The target is TsaE, the ATPase subunit type 1 of the tRNA (adenosine(37)-N6)-threonylcarbamoyltransferase complex, from Candidatus Legionella polyplacis. The binder is a nanobody, a single antibody domain that reaches its target mainly through three loops, CDR1, CDR2 and CDR3. Every structure and every effect described here is computed, read from a structure prediction model's view of the interface, and none of it is measured.

Target sequence: MKKKYFFKILSKRCFQSIIRQLVKVLIPPLILTFSGNIGVGKTTLIRILLKNMGIRDKVVSPTFSIVESYQNSMKNINIYHFDFYRINNICELDNIEIMDYLLQNSVCCIEWPEVIYPFIKKYVDLNFVLSLYEWGRLLSLQCLSKKGEIIMSKLGFYL
Starting nanobody sequence: QVQLQESGGGLVQAGGSLRLSCATSTHISDILVIAWFRQAPGKEREFVAVLVIVSGETDYANSVKNRFTISRDNAKNTVYLQMNSLKPEDTAVYYCAAGGYYVEVPNPKFYSNWGQGTQVTVSS

Computed backbone of the complex, before any changes:
């Protein structure tokens, strides 16, 4: 059974605190997927993540452009933010060599991964699922790789 | 702080069924997850099943999948573990545990509140 983690998120401040701690234990290269209904906070999560990785650019979801690139020049690592919201099947991505991004020494943050998930699942380290409730948000993390398990084990140490 | 009390354990023949109950001292809606763990003599405590309260999501250890079902009754603030097709290797003390704001599902270290346990013995 793959390890799962659940966080009951009662406030935006709690959300930011958890992500700040998570960044301290991330080990690039990484492939991260983000699922949840529209408006639940996936892009906000990614924005906070990238800010804590040292990205000063404005982070917006690349819903129309499919992918946005950022560079942390101090670490010499590329960060790619994908959004597949408008993609209904894999054939719509024929002109994007997704594997070229996934195989780099980089951090990939993938929103709306469902359409391509069967093709990339074995490369994913952590799967984030956000759900919105009256009291706040439920964040579910599933470790899909050994690296993902190591990262989440280290996070438990800091929490 | 939530208090948990298990009941429903006992002696049963192989192939039989038991239903364990985990009563909570607070409204079950205040709890993130309720899980069942078990500990056989001389072994470490192992994960059996989890219920994520707000979503209703469930998950099971491979050894009990399709035989055990976790469920809840909000009116009674109680979580159940229905155990069917019991085997001698299911013999253990069964514990319910509650997770608050953060849990790693199969790891007992991340559950903040535990019941005292109920013995289940399956004879061959």
């Amino acid at each position: 059974m793959k390890k799962k983690y659940f966080f009951k998120i009662l406030s935006k401040r709690c959300f930011q605190s958890i992500i700040r701690q998570l960044v301290k234990v991330l080990i690039p290269p990484l492939i991260l997927t983000f699922s949840g209904n529209i408006g639940v906070g996936k892009t906000t999560l990614i924005r906070i993540l990238l800010k804590n990785m040292g990205i000063r650019d404005k982070v917006v979801s690349p819903t129309f452009s499919i992918v946005e690139s950022y560079q942390n020049s101090m670490k010499n690592i590329n960060i790619y933010h994908f959004d597949f919201y408008r993609i209904n099947n894999i054939c719509e991505l024929d002109n994007i060599e997704i594997m070229d991004y996934l195989l780099q020494n980089s951090v990939c943050c993938i929103e709306w991964p469902e359409v391509i998930y069967p093709f990339i699942k074995k490369y994913v380290d952590l799967n984030f699922v956000l759900s919105l409730y009256e009291w706040g948000r439920l964040l579910s993390l599933q470790c899909l790789s050994k690296k993902g398990e190591i990262i989440m084990s280290k996070l438990g140490f800091y929490l | 702080q939530v208090q948990l009390q298990e009941s429903g354990g006992g002696l049963v023949q192989a192939g039989g069924s038991l239903r364990l109950s985990c009563a909570t001292s607070t409204h079950i809606s205040d709890i993130l997850v309720i899980a069942w763990f078990r500990q056989a003599p001389g072994k470490e405590r192992e994960f059996v099943a989890v219920l994520v309260i707000v979503s209703g999501e469930t998950d099971y250890a491979n050894s009990v999948k399709n035989r055990f079902t976790i469920s809840r009754d909000n009116a009674k603030n109680t979580v159940y573990l229905q155990m069917n097709s019991l085997k001698p290797e299911d013999t253990a003390v069964y514990y319910c545990a509650a997770g608050g704001y953060y849990v790693e599902v199969p790891n007992p270290k991340f559950y903040s509140n535990w019941g005292q346990g109920t013995q289940v013995t399956v004879s061959s």

Residues are counted sequentially along each chain, not by an antibody numbering scheme. In the modelled complex, the nanobody sits against the start of the target, a strand running from Lys4 to Lys8. This strand mixes positive charge (Lys4, Lys8) with aromatic bulk (Tyr5, Phe6, Phe7). The binder's CDR3 lies alongside it, and three of its residues make backbone-to-backbone hydrogen bonds: Tyr101 with target Lys8, Val103 with Phe6, and Val105 with Lys4. Around this core, binder Glu104 forms a salt bridge with target Lys3, and Glu57 in CDR2 forms one with Lys4. CDR1 contributes Leu32, which rests against Lys8. Also in CDR2, Val52 covers Phe6, while Val54 reaches a separate patch made by Tyr133 and Trp135. Each design below changes one or two residues of the parent sequence, which is the best design found up to that point.

The first design changes serine 55 to asparagine, in CDR2. If this substitution is introduced, the predicted verdict for binding is improvement, so asparagine 55 enters the parent sequence. Serine 55 sits at the edge of the interface, only grazing target Tyr133 and Leu138, and asparagine does the same. Asparagine is larger and keeps the polar character, which may suit a position beside a tyrosine. The recorded contacts show no gain, however, and Tyr102 even loses its contact with target Tyr5, so the improvement is not really explained.

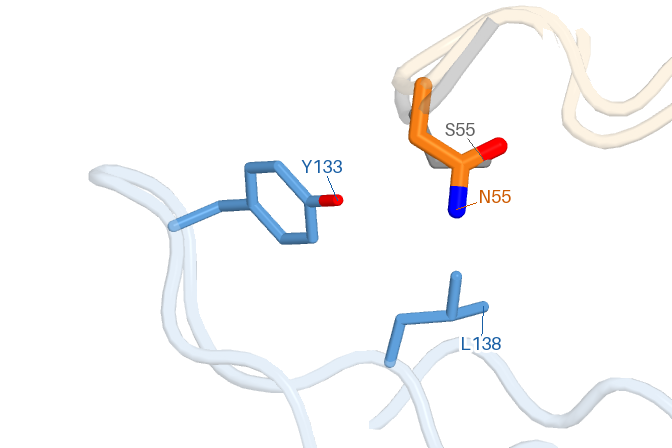
Serine 55 to asparagine on the binder, with the old side chain in gray, the new one in orange and target residues Tyr133 and Leu138 in blue. Only one of the repeated predictions is pictured each time, with dashes for its possible hydrogen bonds; the text counts only contacts that most of the models share.

The next design stays at this position and changes asparagine 55 to isoleucine. When it is assessed, the binder is predicted to underperform the parent sequence, and asparagine stays. Asparagine 55 lies lightly against target Tyr133 and Leu138. With isoleucine, the model does not settle on a reliable placement, so no new contacts can be read. Isoleucine is greasy and cannot hydrogen bond through its side chain, which may be a poor exchange next to the tyrosine's hydroxyl group.

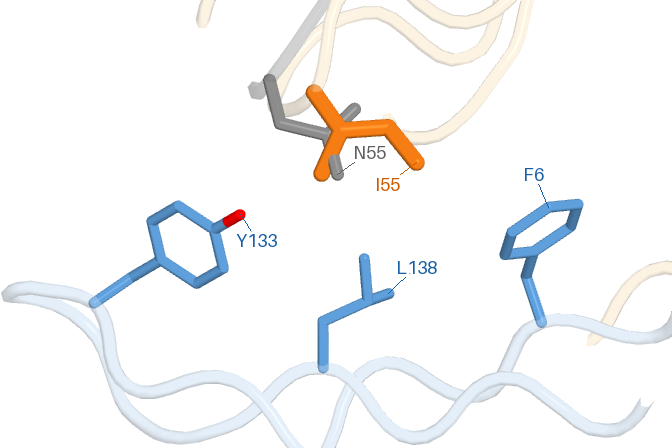
Asparagine 55 to isoleucine on the binder, near target residues Phe6, Tyr133 and Leu138.

Now two CDR3 residues change together: valine 103 to glutamate and valine 105 to lysine. The pair is strongly unfavorable for binding by prediction, and both valines remain. In the parent sequence, each valine shares a backbone hydrogen bond with the target strand, Val103 with Phe6 and Val105 with Lys4, and Val105 also covers Lys4 and Phe6 with its side chain. The variant has no dependable pose. One likely problem is that lysine 105 would bring positive charge towards target Lys4, which is also positive. Because the two changes come together, neither can be blamed alone.

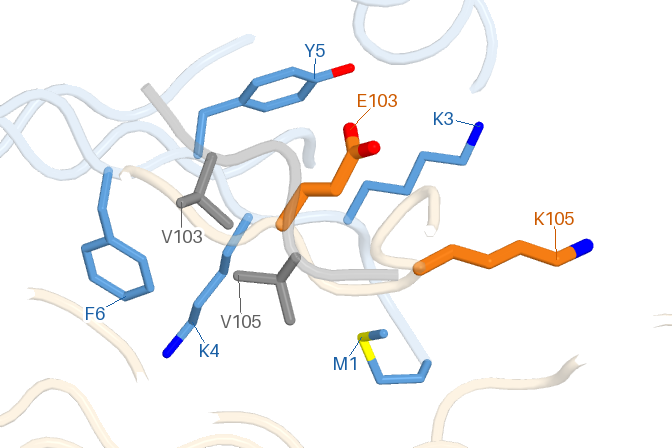
Valine 103 to glutamate and valine 105 to lysine on the binder, laid onto the earlier design's pose, near target residues Met1, Lys3, Lys4, Tyr5 and Phe6.

Back in CDR2, the next design changes valine 54 to leucine. In simulations of the complex with the target, this variant is predicted to bind far less favorably than the parent sequence, and valine stays. Valine 54 nestles against target Tyr133 and Trp135. Leucine is just as hydrophobic but longer, and the model finds no trustworthy arrangement for it. The extra length may be more than this spot accommodates, since the greasy character itself is unchanged.

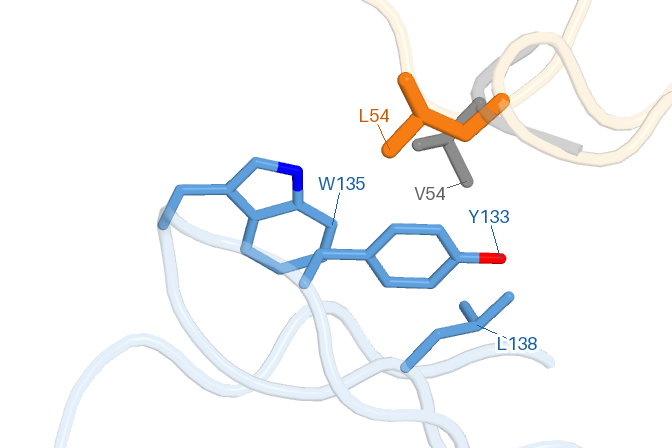
Valine 54 to leucine on the binder, near target residues Tyr133, Trp135 and Leu138.

Another pair follows: aspartate 59 to tyrosine in CDR2 and valine 103 to isoleucine in CDR3. If both are introduced, the predicted verdict for binding is impairment, and the parent sequence is unchanged. Aspartate 59 lies close to target Met1, Lys2 and Lys4, while Val103 holds its backbone hydrogen bond with Phe6. The variant's pose is too uncertain to compare. Losing a negative charge near two lysines is a plausible cost, but isoleucine 103 could also contribute, and this design cannot separate them.

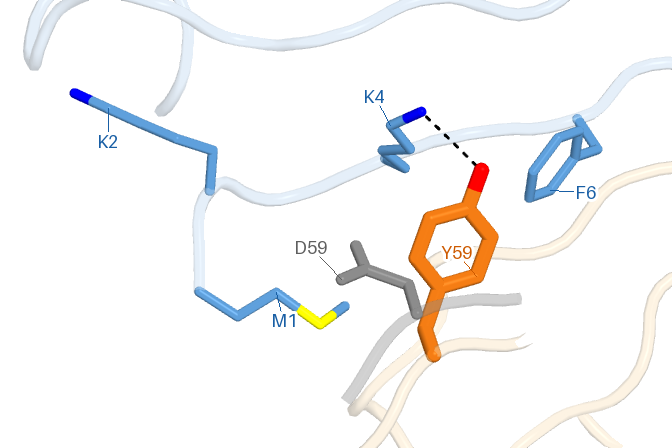
Aspartate 59 to tyrosine on the binder, near target residues Met1, Lys2, Lys4 and Phe6.

At the start of CDR3, glycine 100 changes to arginine. When this design is assessed, the binder is predicted to outperform the parent sequence, so arginine 100 is carried forward. The contacts offer little help in understanding why. Glycine 100 only skims target Lys8, and so does arginine, while the neighboring Tyr101 loses its contact with target Leu10. Arginine next to lysine is not an obvious charge match, so the cause is best left open.

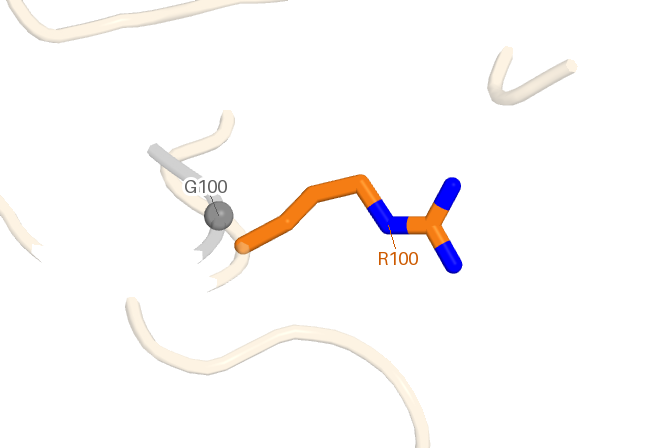
Glycine 100 to arginine on the binder, with no target residue close enough to be drawn.

Position 55 returns, now with asparagine changed to tryptophan. This substitution is strongly unfavorable for binding by prediction, and asparagine is kept. In the current parent sequence, Asn55 hydrogen bonds to target Tyr133. With tryptophan, the modelled pose is no longer reliable. Tryptophan is far bulkier than asparagine, and its size is probably hard to place here. Together with the isoleucine result, this suggests that added hydrophobic surface does not help at this position.

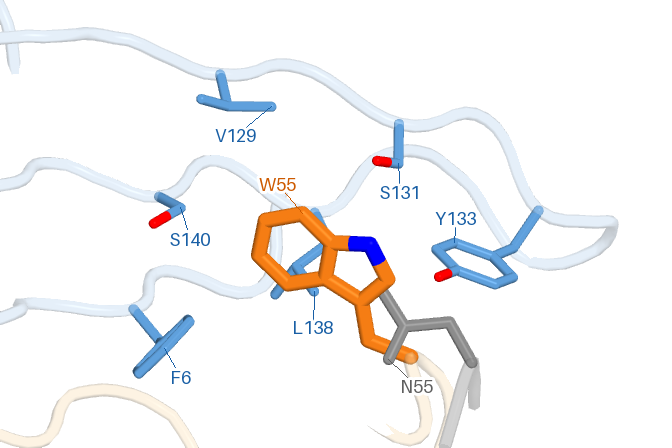
Asparagine 55 to tryptophan on the binder, near target residues Phe6, Val129, Ser131, Tyr133, Leu138 and Ser140.

The next design combines serine 29 to leucine in CDR1 with valine 54 to alanine in CDR2. In simulations of the complex with the target, the variant is predicted to bind more favorably than the parent sequence, and both substitutions are adopted. Position 29 skirts target Lys8 before and after. Alanine 54 still touches Tyr133 but gives up Trp135, and Asn55 loses its hydrogen bond to Tyr133. The contacts therefore shrink while the prediction improves, which they do not explain. Alanine is at least compatible with the idea that position 54 prefers a short side chain, though leucine 29 may deserve some or all of the credit.

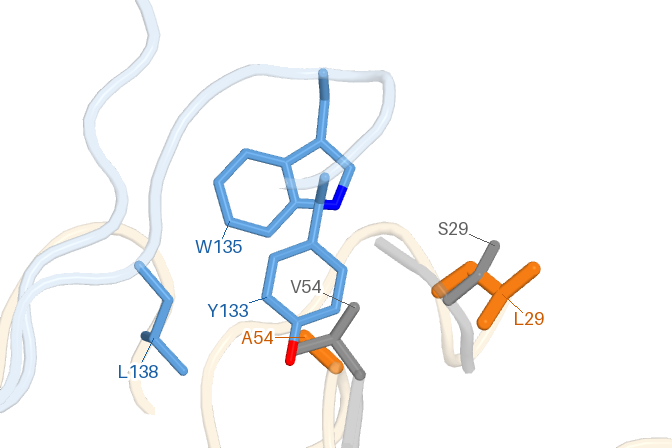
Serine 29 to leucine and valine 54 to alanine on the binder, near target residues Tyr133, Trp135 and Leu138.

In CDR1, leucine 32 changes to tryptophan. If this substitution is introduced, the predicted verdict for binding is severe impairment, and leucine remains. Leucine 32 is well buried against target Phe6, Phe7 and Lys8. Tryptophan would seem a natural partner for aromatic residues, yet the model reaches no firm pose with it. Its much larger ring system probably does not fit the space that leucine fills.

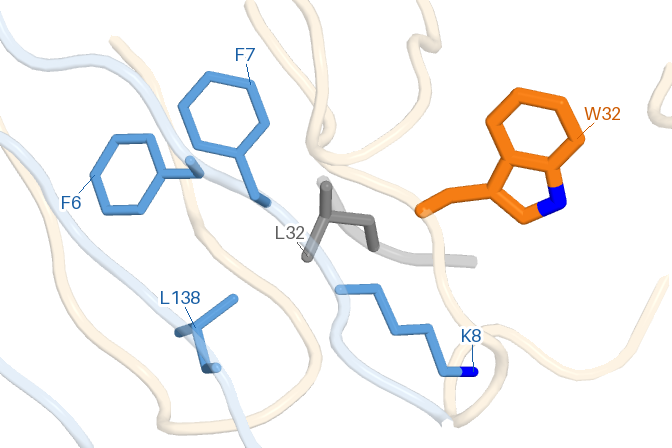
Leucine 32 to tryptophan on the binder, near target residues Phe6, Phe7, Lys8 and Leu138.

Attention turns to CDR3 again, with tyrosine 102 to isoleucine. When this design is assessed, the binder is predicted to outperform the parent sequence, and isoleucine 102 joins it. Tyrosine 102 lies against target Phe7 and Leu159, whereas isoleucine keeps only Phe7. Nearby, Val103 loses side-chain contact with Phe6, and Phe110 loses contact with Gly156. By count this looks like a loss. A compact, fully hydrophobic side chain may suit the greasy surroundings better than a tyrosine with its polar hydroxyl, but the contacts do not demonstrate it.

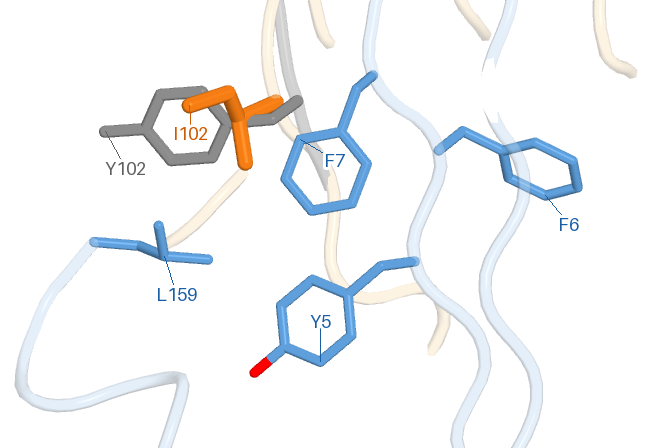
Tyrosine 102 to isoleucine on the binder, near target residues Tyr5, Phe6, Phe7 and Leu159.

Next, valine 105 changes to threonine. This substitution is unfavorable for binding by prediction, so valine stays. Valine 105 covers target Met1, Lys4 and Phe6 and shares a backbone hydrogen bond with Lys4. Threonine keeps that hydrogen bond and the contact with Phe6 but loses its hold on Met1 and on the side of Lys4. The two residues are similar in size, so the likely difference is polarity: threonine's hydroxyl is less at home against a hydrophobic surface.

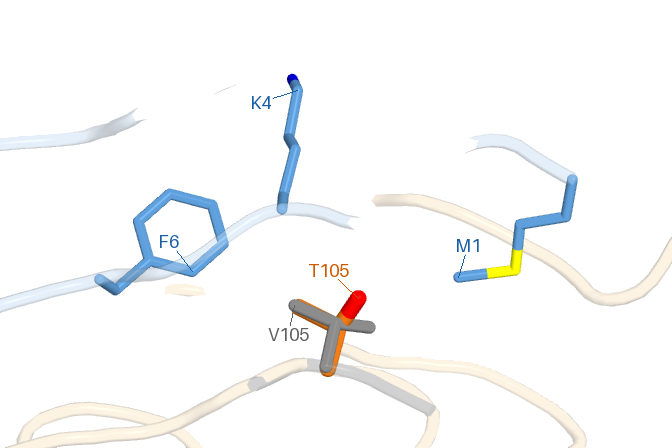
Valine 105 to threonine on the binder, near target residues Met1, Lys4 and Phe6.

A quieter test changes tyrosine 101 to leucine. In simulations of the complex with the target, this variant is predicted to bind about as favorably as the parent sequence, and tyrosine is retained. The position's listed contact is a backbone hydrogen bond with target Lys8, and leucine preserves it. Isoleucine 102 also picks up contact with Leu159, without a visible benefit. Since the backbone makes the key contact, the identity of the side chain probably matters less here.

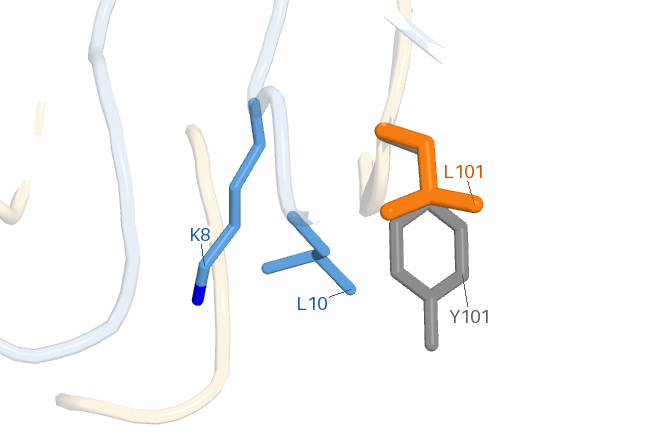
Tyrosine 101 to leucine on the binder, near target residues Lys8 and Leu10.

The following design joins isoleucine 102 to tyrosine, which restores the starting residue, with valine 105 to threonine. If both are introduced, the predicted verdict for binding is severe impairment, and the parent sequence stands. Isoleucine 102 contacts target Phe7, and Val105 covers Met1, Lys4 and Phe6, but the variant has no reliable pose to set beside them. Threonine 105 alone is predicted to be worse, though less drastically, so tyrosine 102 appears to add to the damage. That agrees with the earlier gain from isoleucine.

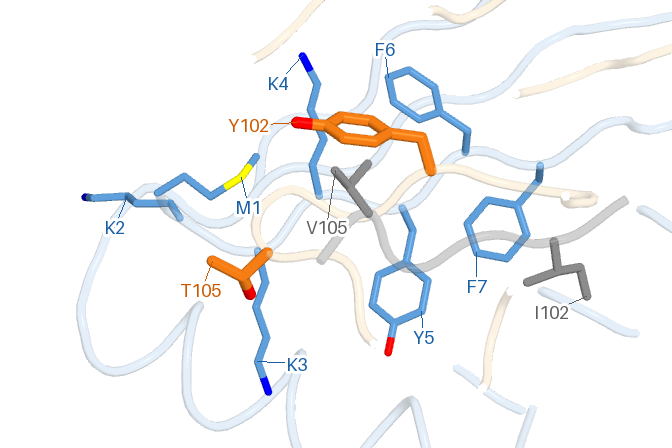
Isoleucine 102 to tyrosine and valine 105 to threonine on the binder, laid onto the earlier design's pose, near target residues Met1 to Phe7.

Valine 33 to alanine in CDR1 now comes with glutamate 104 to phenylalanine in CDR3. When this design is assessed, the binder is predicted to outperform the parent sequence, and both substitutions are carried forward. Valine 33 only brushes target Phe6, and alanine has no steady contact. Glutamate 104 holds a salt bridge with Lys3 and a hydrogen bond to Tyr5. Phenylalanine gives up both but spreads over Lys3, Lys4, Tyr5 and Met152. Elsewhere, Asn55 gains contact with Leu138, Asn62 hydrogen bonds to the backbone of Met1, and Ile102 reaches Leu159. The broad aromatic surface plausibly repays the lost charge pairing, although alanine 33's share is unknown.

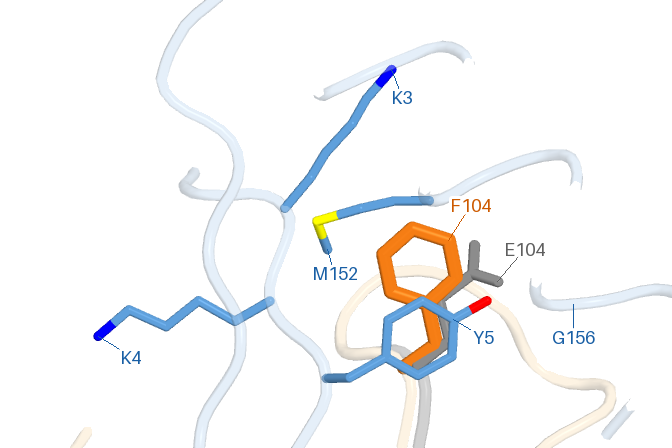
Glutamate 104 to phenylalanine on the binder, near target residues Lys3, Lys4, Tyr5, Met152 and Gly156.

Two further changes are paired: glutamate 57 to leucine and phenylalanine 104 to valine. The combination is strongly unfavorable for binding by prediction, and neither is kept. Glutamate 57 has a salt bridge with target Lys4 and also touches Phe6; leucine keeps only Phe6. Valine 104 holds Tyr5 but loses Lys3, Lys4 and Met152. Aspartate 59 takes up a salt bridge with Lys4, yet this does not rescue the design. Lost charge pairing and lost aromatic surface are both reasonable suspects, and they cannot be told apart here.

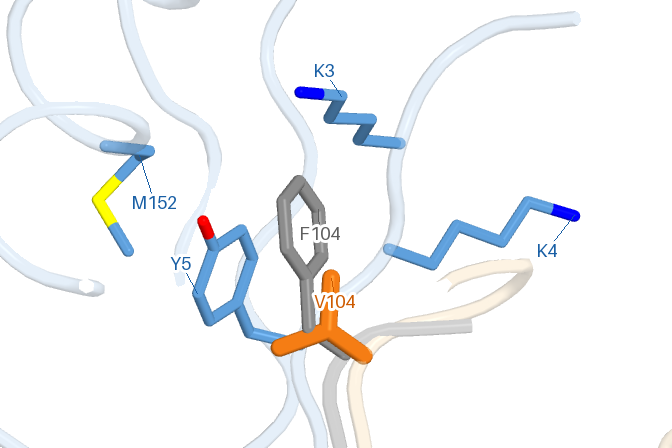
Phenylalanine 104 to valine on the binder, near target residues Lys3, Lys4, Tyr5 and Met152.

At position 100, arginine changes to lysine. In simulations of the complex with the target, this variant is predicted to bind about as favorably as the parent sequence, and arginine stays. Both side chains come only marginally near target Lys8. They are also both long and positively charged, which probably explains why exchanging them changes so little.

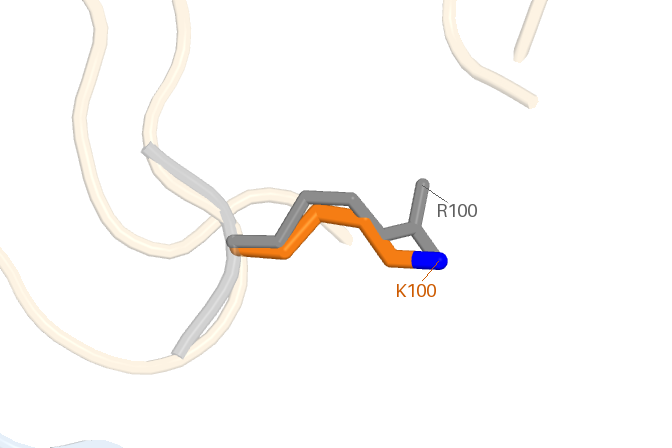
Arginine 100 to lysine on the binder, with no target residue close enough to be drawn.

One more pair brings aspartate 30 to histidine in CDR1 and phenylalanine 104 to tyrosine in CDR3. If both are introduced, the predicted verdict for binding is essentially no change, and the parent sequence is kept. Tyrosine 104 covers the same four target residues as phenylalanine: Lys3, Lys4, Tyr5 and Met152. At position 30, the backbone hydrogen bond to Lys8 gives way to a light touch. The retained aromatic ring probably accounts for much of the stability, though small opposing effects could also cancel.

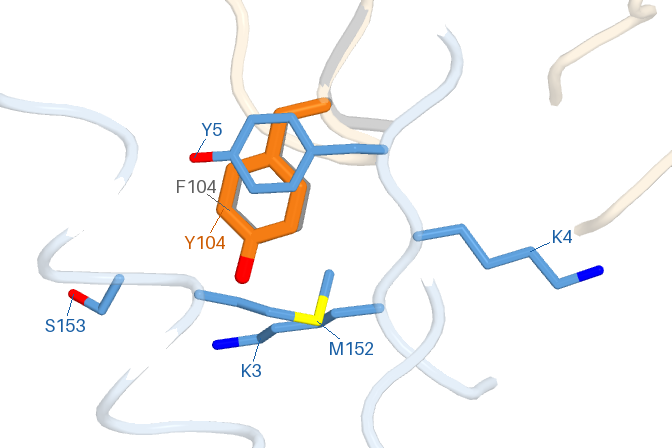
Phenylalanine 104 to tyrosine on the binder, near target residues Lys3, Lys4, Tyr5, Met152 and Ser153.

The best design overall is therefore the parent sequence that carries leucine 29, alanine 33, alanine 54, asparagine 55, arginine 100, isoleucine 102 and phenylalanine 104. It is predicted to be far better than the starting design, with a confidently modelled interface.

Best nanobody sequence: QVQLQESGGGLVQAGGSLRLSCATSTHILDILAIAWFRQAPGKEREFVAVLVIANGETDYANSVKNRFTISRDNAKNTVYLQMNSLKPEDTAVYYCAAGRYIVFVPNPKFYSNWGQGTQVTVSS

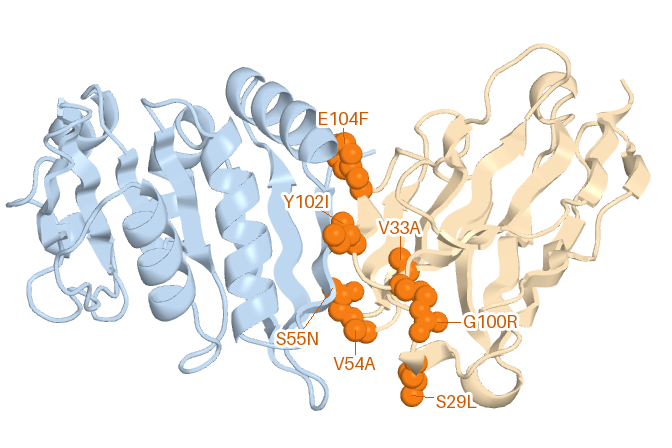
The whole complex, with the target in pale blue, the binder in pale orange and the side chains that differ from the starting design as orange spheres.

What does this target want from a binder? The predictions favor a CDR3 that runs along the target's first strand, with the backbones of residues 101, 103 and 105 bonded to Lys8, Phe6 and Lys4. Position 101 tolerates tyrosine or leucine. Position 105 favors valine over threonine. Valine is also the safe choice at 103, although both alternatives there were tried only alongside other changes.

Between these residues, position 102 favors isoleucine over tyrosine, facing Phe7 and Leu159. Position 104 appears to favor a flat aromatic side chain across Lys3, Lys4, Tyr5 and Met152, with phenylalanine and tyrosine looking similar, but every test there had a partner. Leucine 32 fills its place against Phe6 and Lys8, and tryptophan is best avoided.

In CDR2, the predictions favor asparagine at 55 over serine, isoleucine or tryptophan, and a short side chain at 54, where leucine does badly. Negative charge near the lysines also seems worth keeping: glutamate 57 pairs with Lys4, and aspartate 59 hydrogen bonds to the backbone of Lys2. Their replacements were tested only in pairs, so that advice is tentative. A long positive residue at 100 is favored over glycine, for reasons the contacts leave unclear. The broader lesson is to match size and polarity to each site, rather than assume that a bigger side chain or a longer list of contacts means stronger predicted binding.